User: The target is a Death-on-curing family protein from Clostridia.

Target sequence: MEDIELLCIDDILIIHKEAIEMFGGSSEYYQDSITRVKSIIDQQYPHFDYDKYPTPFKKASMLWYFLTKNHCFVDGNKRVGFYAATVLLKINGYSDLIDDDEAYEKAIEITCLHLTGEDLDQYIIELSTWLEKRFTD

Starting minibinder: MSKREKKIALLVLADRYLDQMRRARRSPRFVREMEDVMEEVIEKFDEIEDDDEDDEEDDEEIEEVYEELRERMVGIYEEFVEEHPDLQ

Modelled complex:
Amino acid sequence: MEDIELLCIDDILIIHKEAIEMFGGSSEYYQDSITRVKSIIDQQYPHFDYDKYPTPFKKASMLWYFLTKNHCFVDGNKRVGFYAATVLLKINGYSDLIDDDEAYEKAIEITCLHLTGEDLDQYIIELSTWLEKRFTD
Amino acid sequence: MSKREKKIALLVLADRYLDQMRRARRSPRFVREMEDVMEEVIEKFDEIEDDDEDDEEDDEEIEEVYEELRERMVGIYEEFVEEHPDLQ
Repeated sequence: MEDIELLCIDDILIIHKEAIEMFGGSSEYYQDSITRVKSIIDQQYPHFDYDKYPTPFKKASMLWYFLTKNHCFVDGNKRVGFYAATVLLKINGYSDLIDDDEAYEKAIEITCLHLTGEDLDQYIIELSTWLEKRFTD
Repeated sequence: MSKREKKIALLVLADRYLDQMRRARRSPRFVREMEDVMEEVIEKFDEIEDDDEDDEEDDEEIEEVYEELRERMVGIYEEFVEEHPDLQ
């Protein structure tokens, strides 16, 4: 596979702006919102020559999970997580076939989870497989 | 907005409309039409070069593509709403 196109901080901020404009809520940031987002998007890159999320689907799943869970913004975190995942996959050449009920239920599932350690790592792998079945090249 | 910002905004707009139209589970042709426009967003924005010559024709082309695709997305959704007045 060739280089994977990644999201930058400005992409996430645009996604947040669009999510708030569409669905409402506060557009305000916490003092450390930018730092929280940067910490998550940095995980798209290899560290010490090891890429923990080596496929677009694993990177998308990581973004979906952590942007949903980590409260980077006052409002809109569920939408930001989902759109970050779908936008990442689309800019890498994949088109989604996601059933809207499944997407909604998955987003709620992520919001309700309390996973750490190996359970979290396994969930992100399973989420990437869930996405892979719903996107085509 | 920059070229990249326009691309991202269009992809989010399309996802927003798809969410609404797919939840309705009616007239799947609108969903297919929106998916086609999303594919065109990727193709057309990838074709436009931000070349080294600082060509204002590229900036105008980017703006024209953005407005055309945005208007098509809005039009698809407006036609969907018009055909499904009970879904307000």

Reply: All structures and binding changes here are computed, and none is confirmed by measurement.

User: Is the binder swap Arg23→Lys likely to harm binding?

Reply: No, it is likely neutral. Arg23 makes a backbone hydrogen bond to target Asp100 but lies near the like-charged target Arg79. Lysine only grazes Asp100. The starting design remains the incumbent, the best so far.

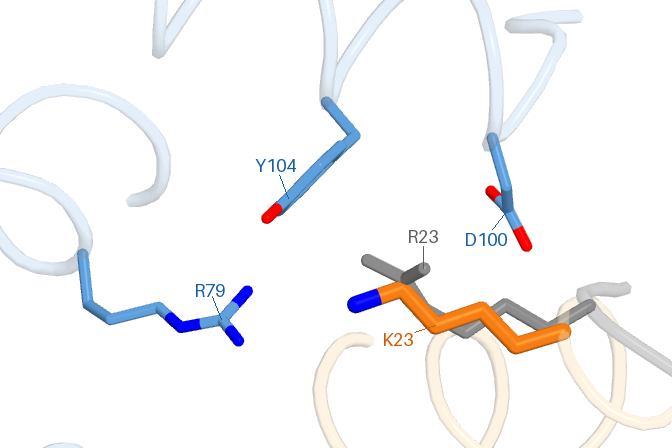
Arg23→Lys near target Arg79, Asp100 and Tyr104, with the old side chain gray, the new one orange and target residues blue. Each close-up shows one of several predicted models, with close polar atoms joined by dashes; the text follows the consensus of the predictions, so the two can differ.

User: Rate Glu5→Tyr: helps, hurts, or neutral?

Reply: It is predicted to hurt. Glu5, in the binder's first helix, rests against target Ile14. With tyrosine, no reliable binding pose emerges, perhaps because the ring is too bulky.

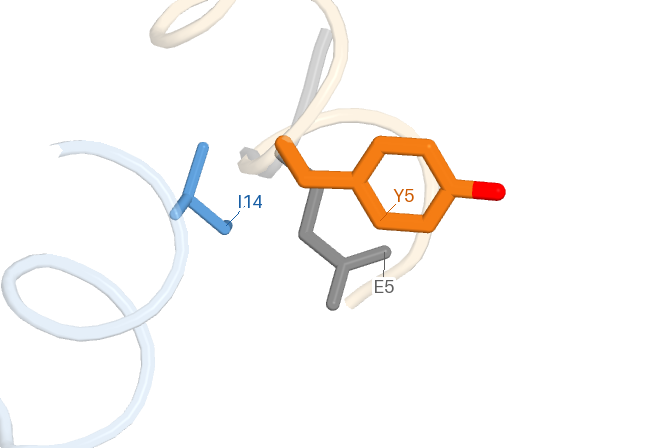
Glu5→Tyr overlaid on the incumbent's pose, beside target Ile14.

User: Would Arg4→Gly make a stronger or a weaker candidate?

Reply: Weaker, the prediction suggests. Arg4 forms salt bridges with target Glu5 and Asp11 and hydrogen-bonds to the backbone of target Leu6. Glycine has no side chain to do this, and the candidate finds no dependable placement.

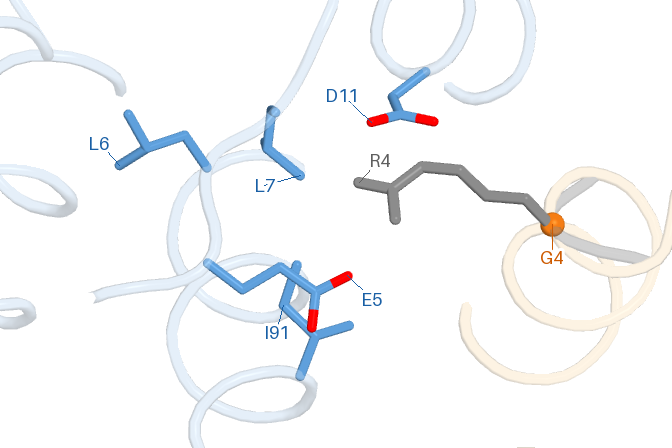
Arg4→Gly overlaid on the incumbent's pose, near target Glu5, Leu6 and Asp11.

User: True or false: Leu11→Lys weakens binding.

Reply: True, as modelled. Leu11 only brushes target Val87 and Ile91, yet lysine leaves the pose uncertain. A charge is probably costly beside these hydrophobic side chains.

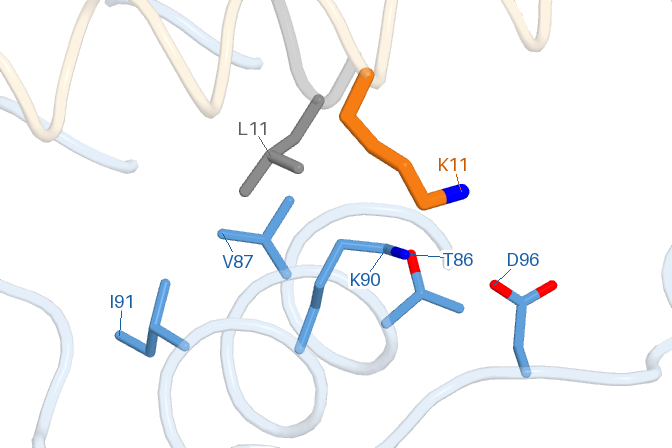
Leu11→Lys near target Val87, Lys90 and Ile91.

User: Does Ile8→Ala leave binding unchanged?

Reply: No, predicted binding goes down. Ile8 nestles against target Asp11, Ile14 and Ile15. Alanine likely leaves that space underfilled, and no convincing complex forms.

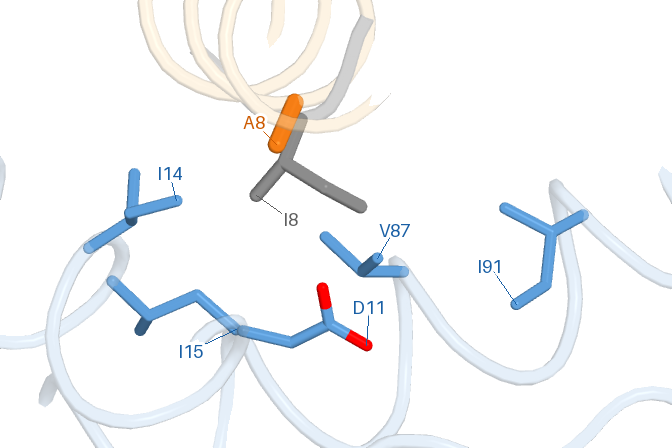
Ile8→Ala overlaid on the incumbent's pose, near target Asp11, Ile14 and Ile15.

User: Is Arg16→Phe likely to be harmful?

Reply: No, likely neutral. Arg16 lies against target Met22, and phenylalanine reaches target Phe23 too, while binder Arg23 loses its backbone hydrogen bond. The added hydrophobic contact brings no clear gain, so the incumbent stays.

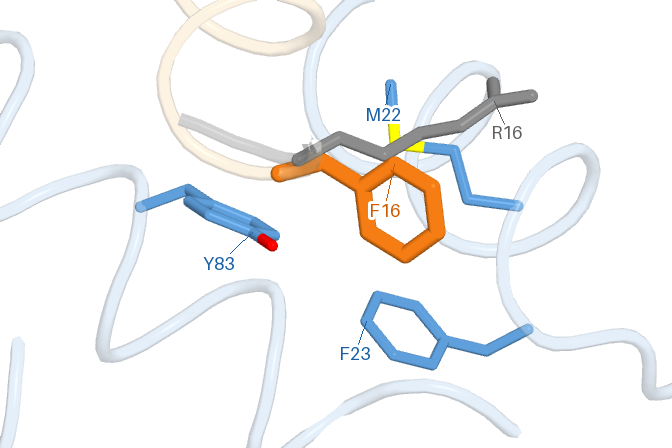
Arg16→Phe near target Met22, Phe23 and Tyr83.

User: Does Arg25→Lys help, hurt, or neither?

Reply: Neither, by prediction. Arg25, in a binder loop, pairs with target Asp101, whereas lysine holds no lasting contact. Binder Arg23's backbone bond also goes. The salt bridge seems dispensable.

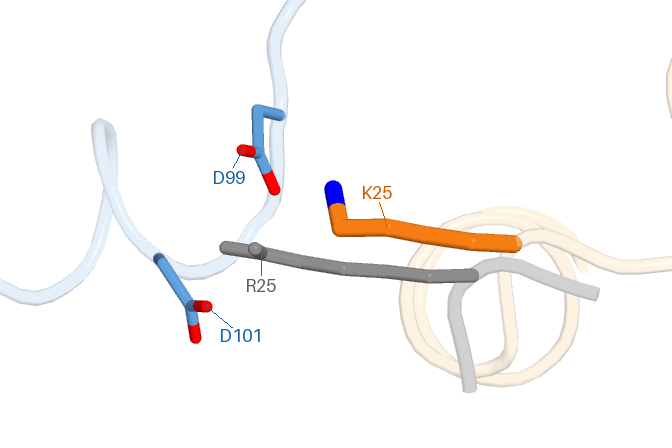
Arg25→Lys near target Asp99 and Asp101.

User: Would Glu39→Asp be stronger or weaker?

Reply: It is expected to be equivalent. Glu39, in the binder's second helix, just skims target Ser95. The shorter aspartate makes no persistent contact, but there is little to lose.

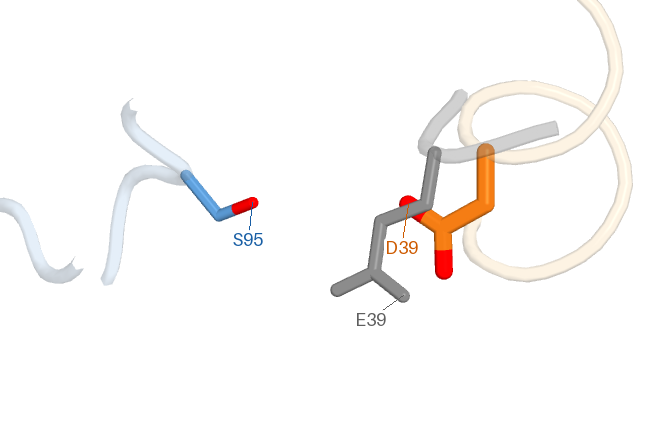
Glu39→Asp beside target Ser95.

User: True or false: Val12→Phe makes a weaker binder.

Reply: True, it is predicted to weaken. Val12 fits against target Glu18 and Tyr83. Phenylalanine yields no trustworthy pose, which suggests too little room for a ring.

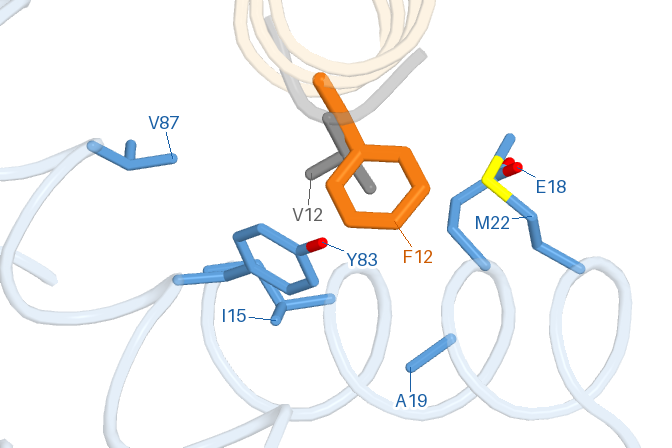
Val12→Phe near target Ile15, Glu18, Met22 and Tyr83.

User: Is binding unchanged by Arg16→Pro?

Reply: Yes, essentially unchanged in the prediction. Proline keeps the contact with target Met22. Binder Met1 gains packing on target Ile14, and binder Arg23 trades its backbone bond for a salt bridge to target Asp101, while binder Asp15 loses its hydrogen bond to target Thr86. Proline usually strains a helix, and the contacts don't explain its tolerance here.

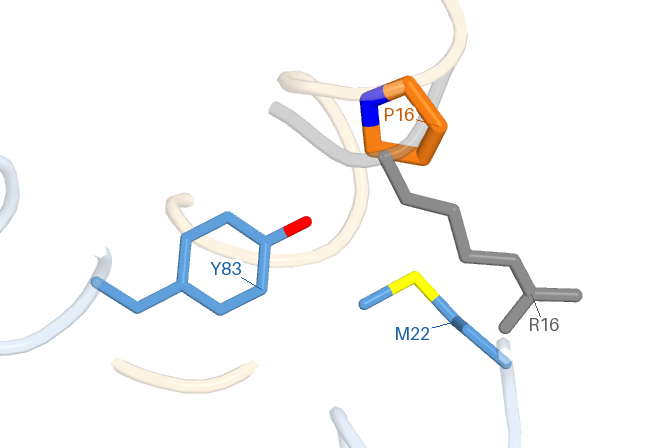
Arg16→Pro near target Met22 and Tyr83.

User: Is Arg4→Lys likely to harm binding?

Reply: Yes, likely harmful. The positive charge remains, but the pose becomes unreliable. Arginine's broad guanidinium group can probably engage target Glu5, Asp11 and the Leu6 backbone together in a way lysine's amine cannot.

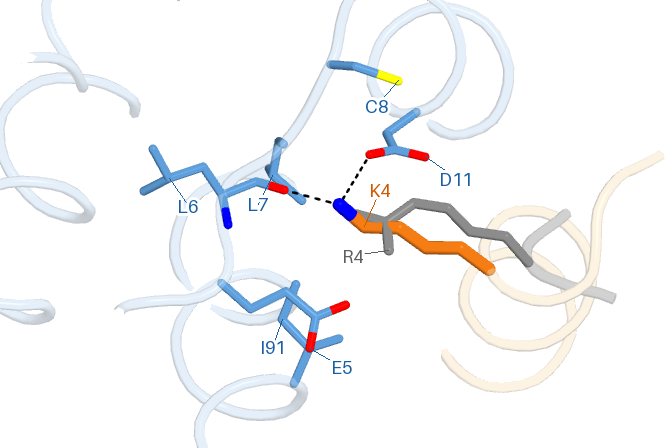
Arg4→Lys near target Glu5, Leu6 and Asp11.

User: Rate Glu39→Tyr: helps, hurts, or neutral?

Reply: Neutral, as computed. Tyrosine turns a glancing touch on target Ser95 into packing and a hydrogen bond, and binder Ile42 meets target Lys90. This edge of the interface appears to matter little, and the incumbent stays.

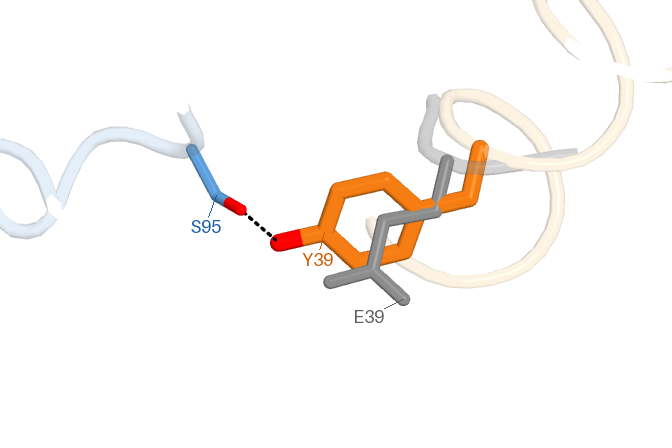
Glu39→Tyr beside target Ser95.

User: Would Arg4→Gln make a stronger or a weaker candidate?

Reply: Weaker, going by the prediction, with no settled pose. Glutamine can hydrogen-bond but cannot form salt bridges with target Glu5 and Asp11. Alongside glycine and lysine, it suggests that both arginine's charge and its shape matter.

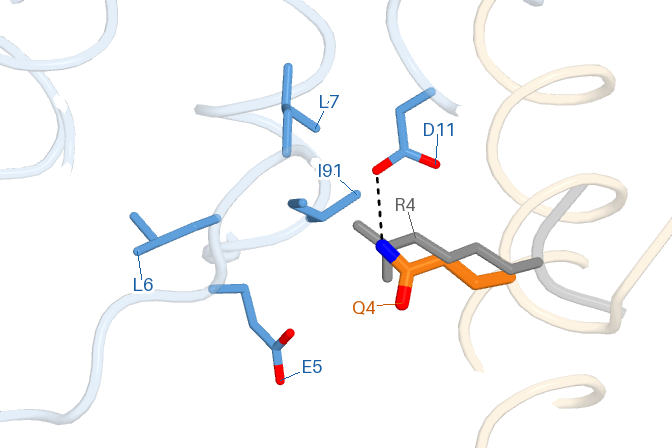
Arg4→Gln near target Glu5, Leu6 and Asp11.

User: True or false: Asp19→Asn weakens binding.

Reply: False, predicted binding becomes far stronger. Asp19 sits close to the like-charged target Asp100. Asparagine packs against that residue, bonds with it backbone to backbone, and hydrogen-bonds to the backbone of target Ile98. Binder Arg22 gains a hydrogen bond to the target Asp96 backbone and contact with target Leu97. Binder Asp15 packs against target Lys90, though binder Arg23's backbone bond goes.

Replacing a repelled charge with a hydrogen-bond donor plausibly lets the helix settle against this acidic loop. This candidate becomes the incumbent.

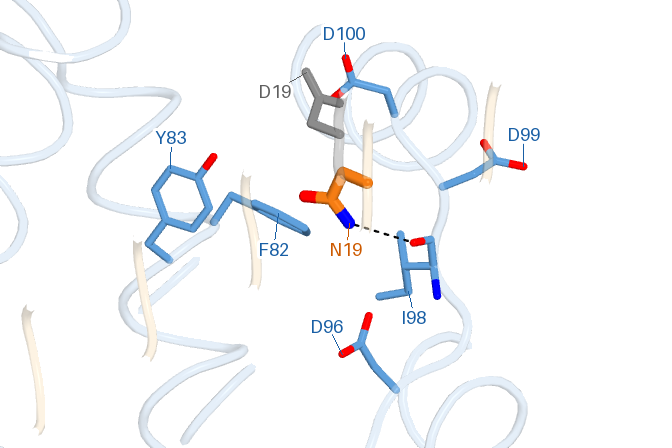
Asp19→Asn near target Asp96, Ile98, Asp99 and Asp100.

User: Does Ile8→Val leave the new incumbent's binding unchanged?

Reply: No, it is predicted to fall. Valine touches the same target residues, Asp11, Ile14, Ile15 and Val87, while binder Arg22 loses a hydrogen bond to the target Ile98 backbone. As with alanine, a smaller side chain probably fills the site less well. Ile8 stays.

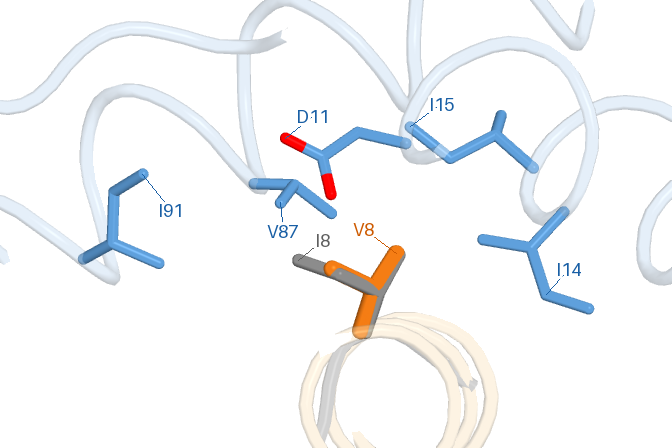
Ile8→Val near target Asp11, Ile14, Ile15 and Val87.

User: Is Arg16→Ala likely to be harmful?

Reply: No, likely neutral. Alanine keeps contact with target Met22 and adds target Phe23 and Tyr83. Binder Val12 shifts from target Met22 to Ile15, binder Tyr17 reaches Met22, and binder Arg22 loses its hold on target Ile98 and Asp99. Position 16 seems to accept very different side chains, and the incumbent stands.

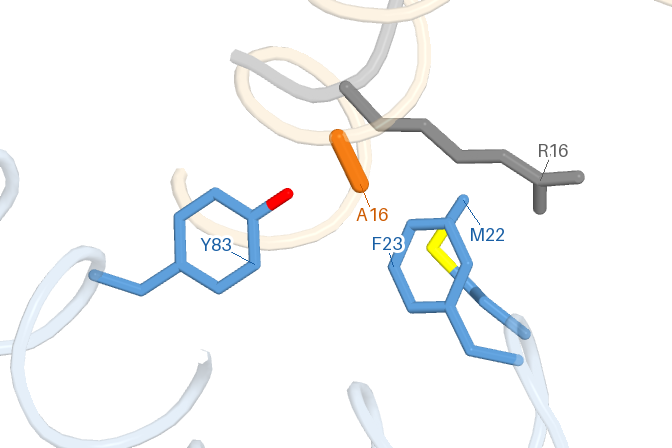
Arg16→Ala near target Met22, Phe23 and Tyr83.

User: Rate Arg23→Ala: helps, hurts, or neutral?

Reply: It is predicted to help. In the incumbent, Arg23 lies against target Asp100 and Asp101 and forms a salt bridge with the latter. Alanine touches target Asp99 instead, and binder Asn19 gains contact with target Phe82. Since the long lysine made no difference earlier, a small side chain may let Asn19 seat better. The swap joins Asn19 in the incumbent.

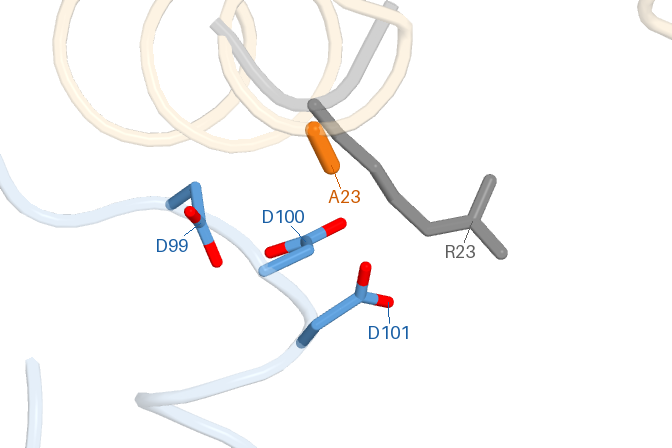
Arg23→Ala near target Asp99, Asp100 and Asp101.

User: Would Glu5→Asn be stronger or weaker?

Reply: Neither, it is modelled as equivalent. Asparagine keeps the contact with target Ile14 and removes a like charge near target Asp10. That repulsion seems minor, and Glu5 is retained.

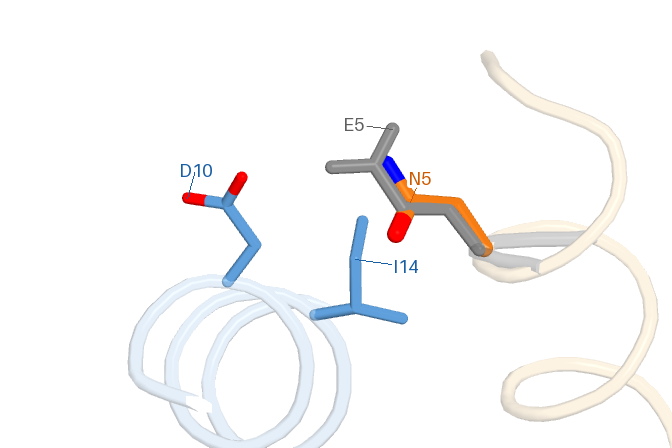
Glu5→Asn near target Asp10 and Ile14.

User: True or false: Asp15→Thr makes a weaker binder.

Reply: False, it is predicted to bind far more strongly. Asp15 has a salt bridge to target Lys90 and a hydrogen bond to target Thr86, but sits near the like-charged target Asp96. Threonine gives up those bonds and keeps the packing against target Tyr83 and Lys90, while binder Ala23 loses touch with target Asp99. Relief from repulsion, and from partly burying a charge, probably outweighs the losses. This candidate becomes the incumbent.

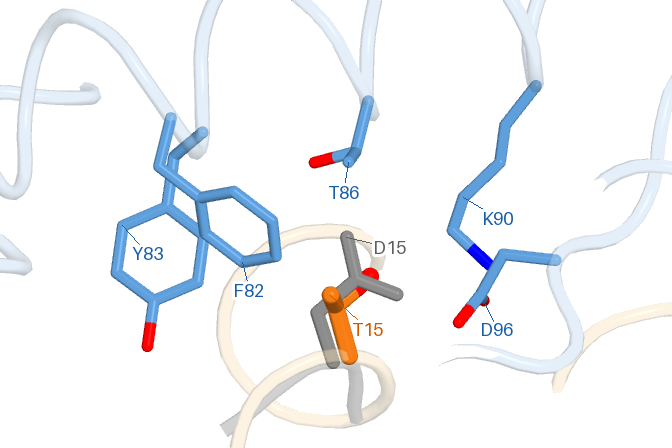
Asp15→Thr near target Tyr83, Thr86, Lys90 and Asp96.

User: Which design is best overall, and what does this target want?

Reply: The best carries Asp15→Thr, Asp19→Asn and Arg23→Ala. It is predicted to bind far better than the start, with a confidently modelled interface.

Final sequence: MSKREKKIALLVLATRYLNQMRAARRSPRFVREMEDVMEEVIEKFDEIEDDDEDDEEDDEEIEEVYEELRERMVGIYEEFVEEHPDLQ

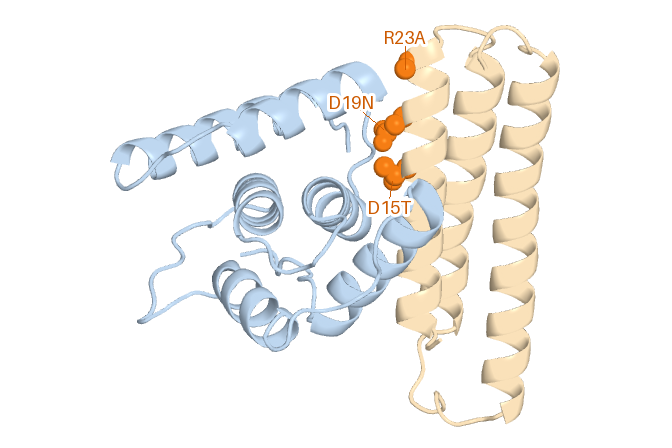
The final complex, with the target pale blue, the binder pale orange and side chains that differ from the start as orange spheres.

The predictions favor a binder whose first helix carries the interface. At one end, they favor Arg4, specifically arginine, against target Glu5, Leu6 and Asp11. Along the middle, they favor well-fitted hydrophobic side chains: Ile8 against target Ile14 and Ile15, Leu11 beside target Val87, and the compact Val12 against target Tyr83.

Toward the target's acidic stretch from Asp96 to Asp101, they favor uncharged polar residues, Thr15 and Asn19, followed by a small Ala23. Binder Arg22 also grips this stretch, though no swap tests it. Binder positions 16, 25 and 39 tolerate the swaps tried.

The predictions disfavor replacing binder Arg4, shrinking Ile8, putting lysine at 11, placing aromatic rings at 5 or 12, and leaving aspartate at 15 or 19, even where it makes a salt bridge.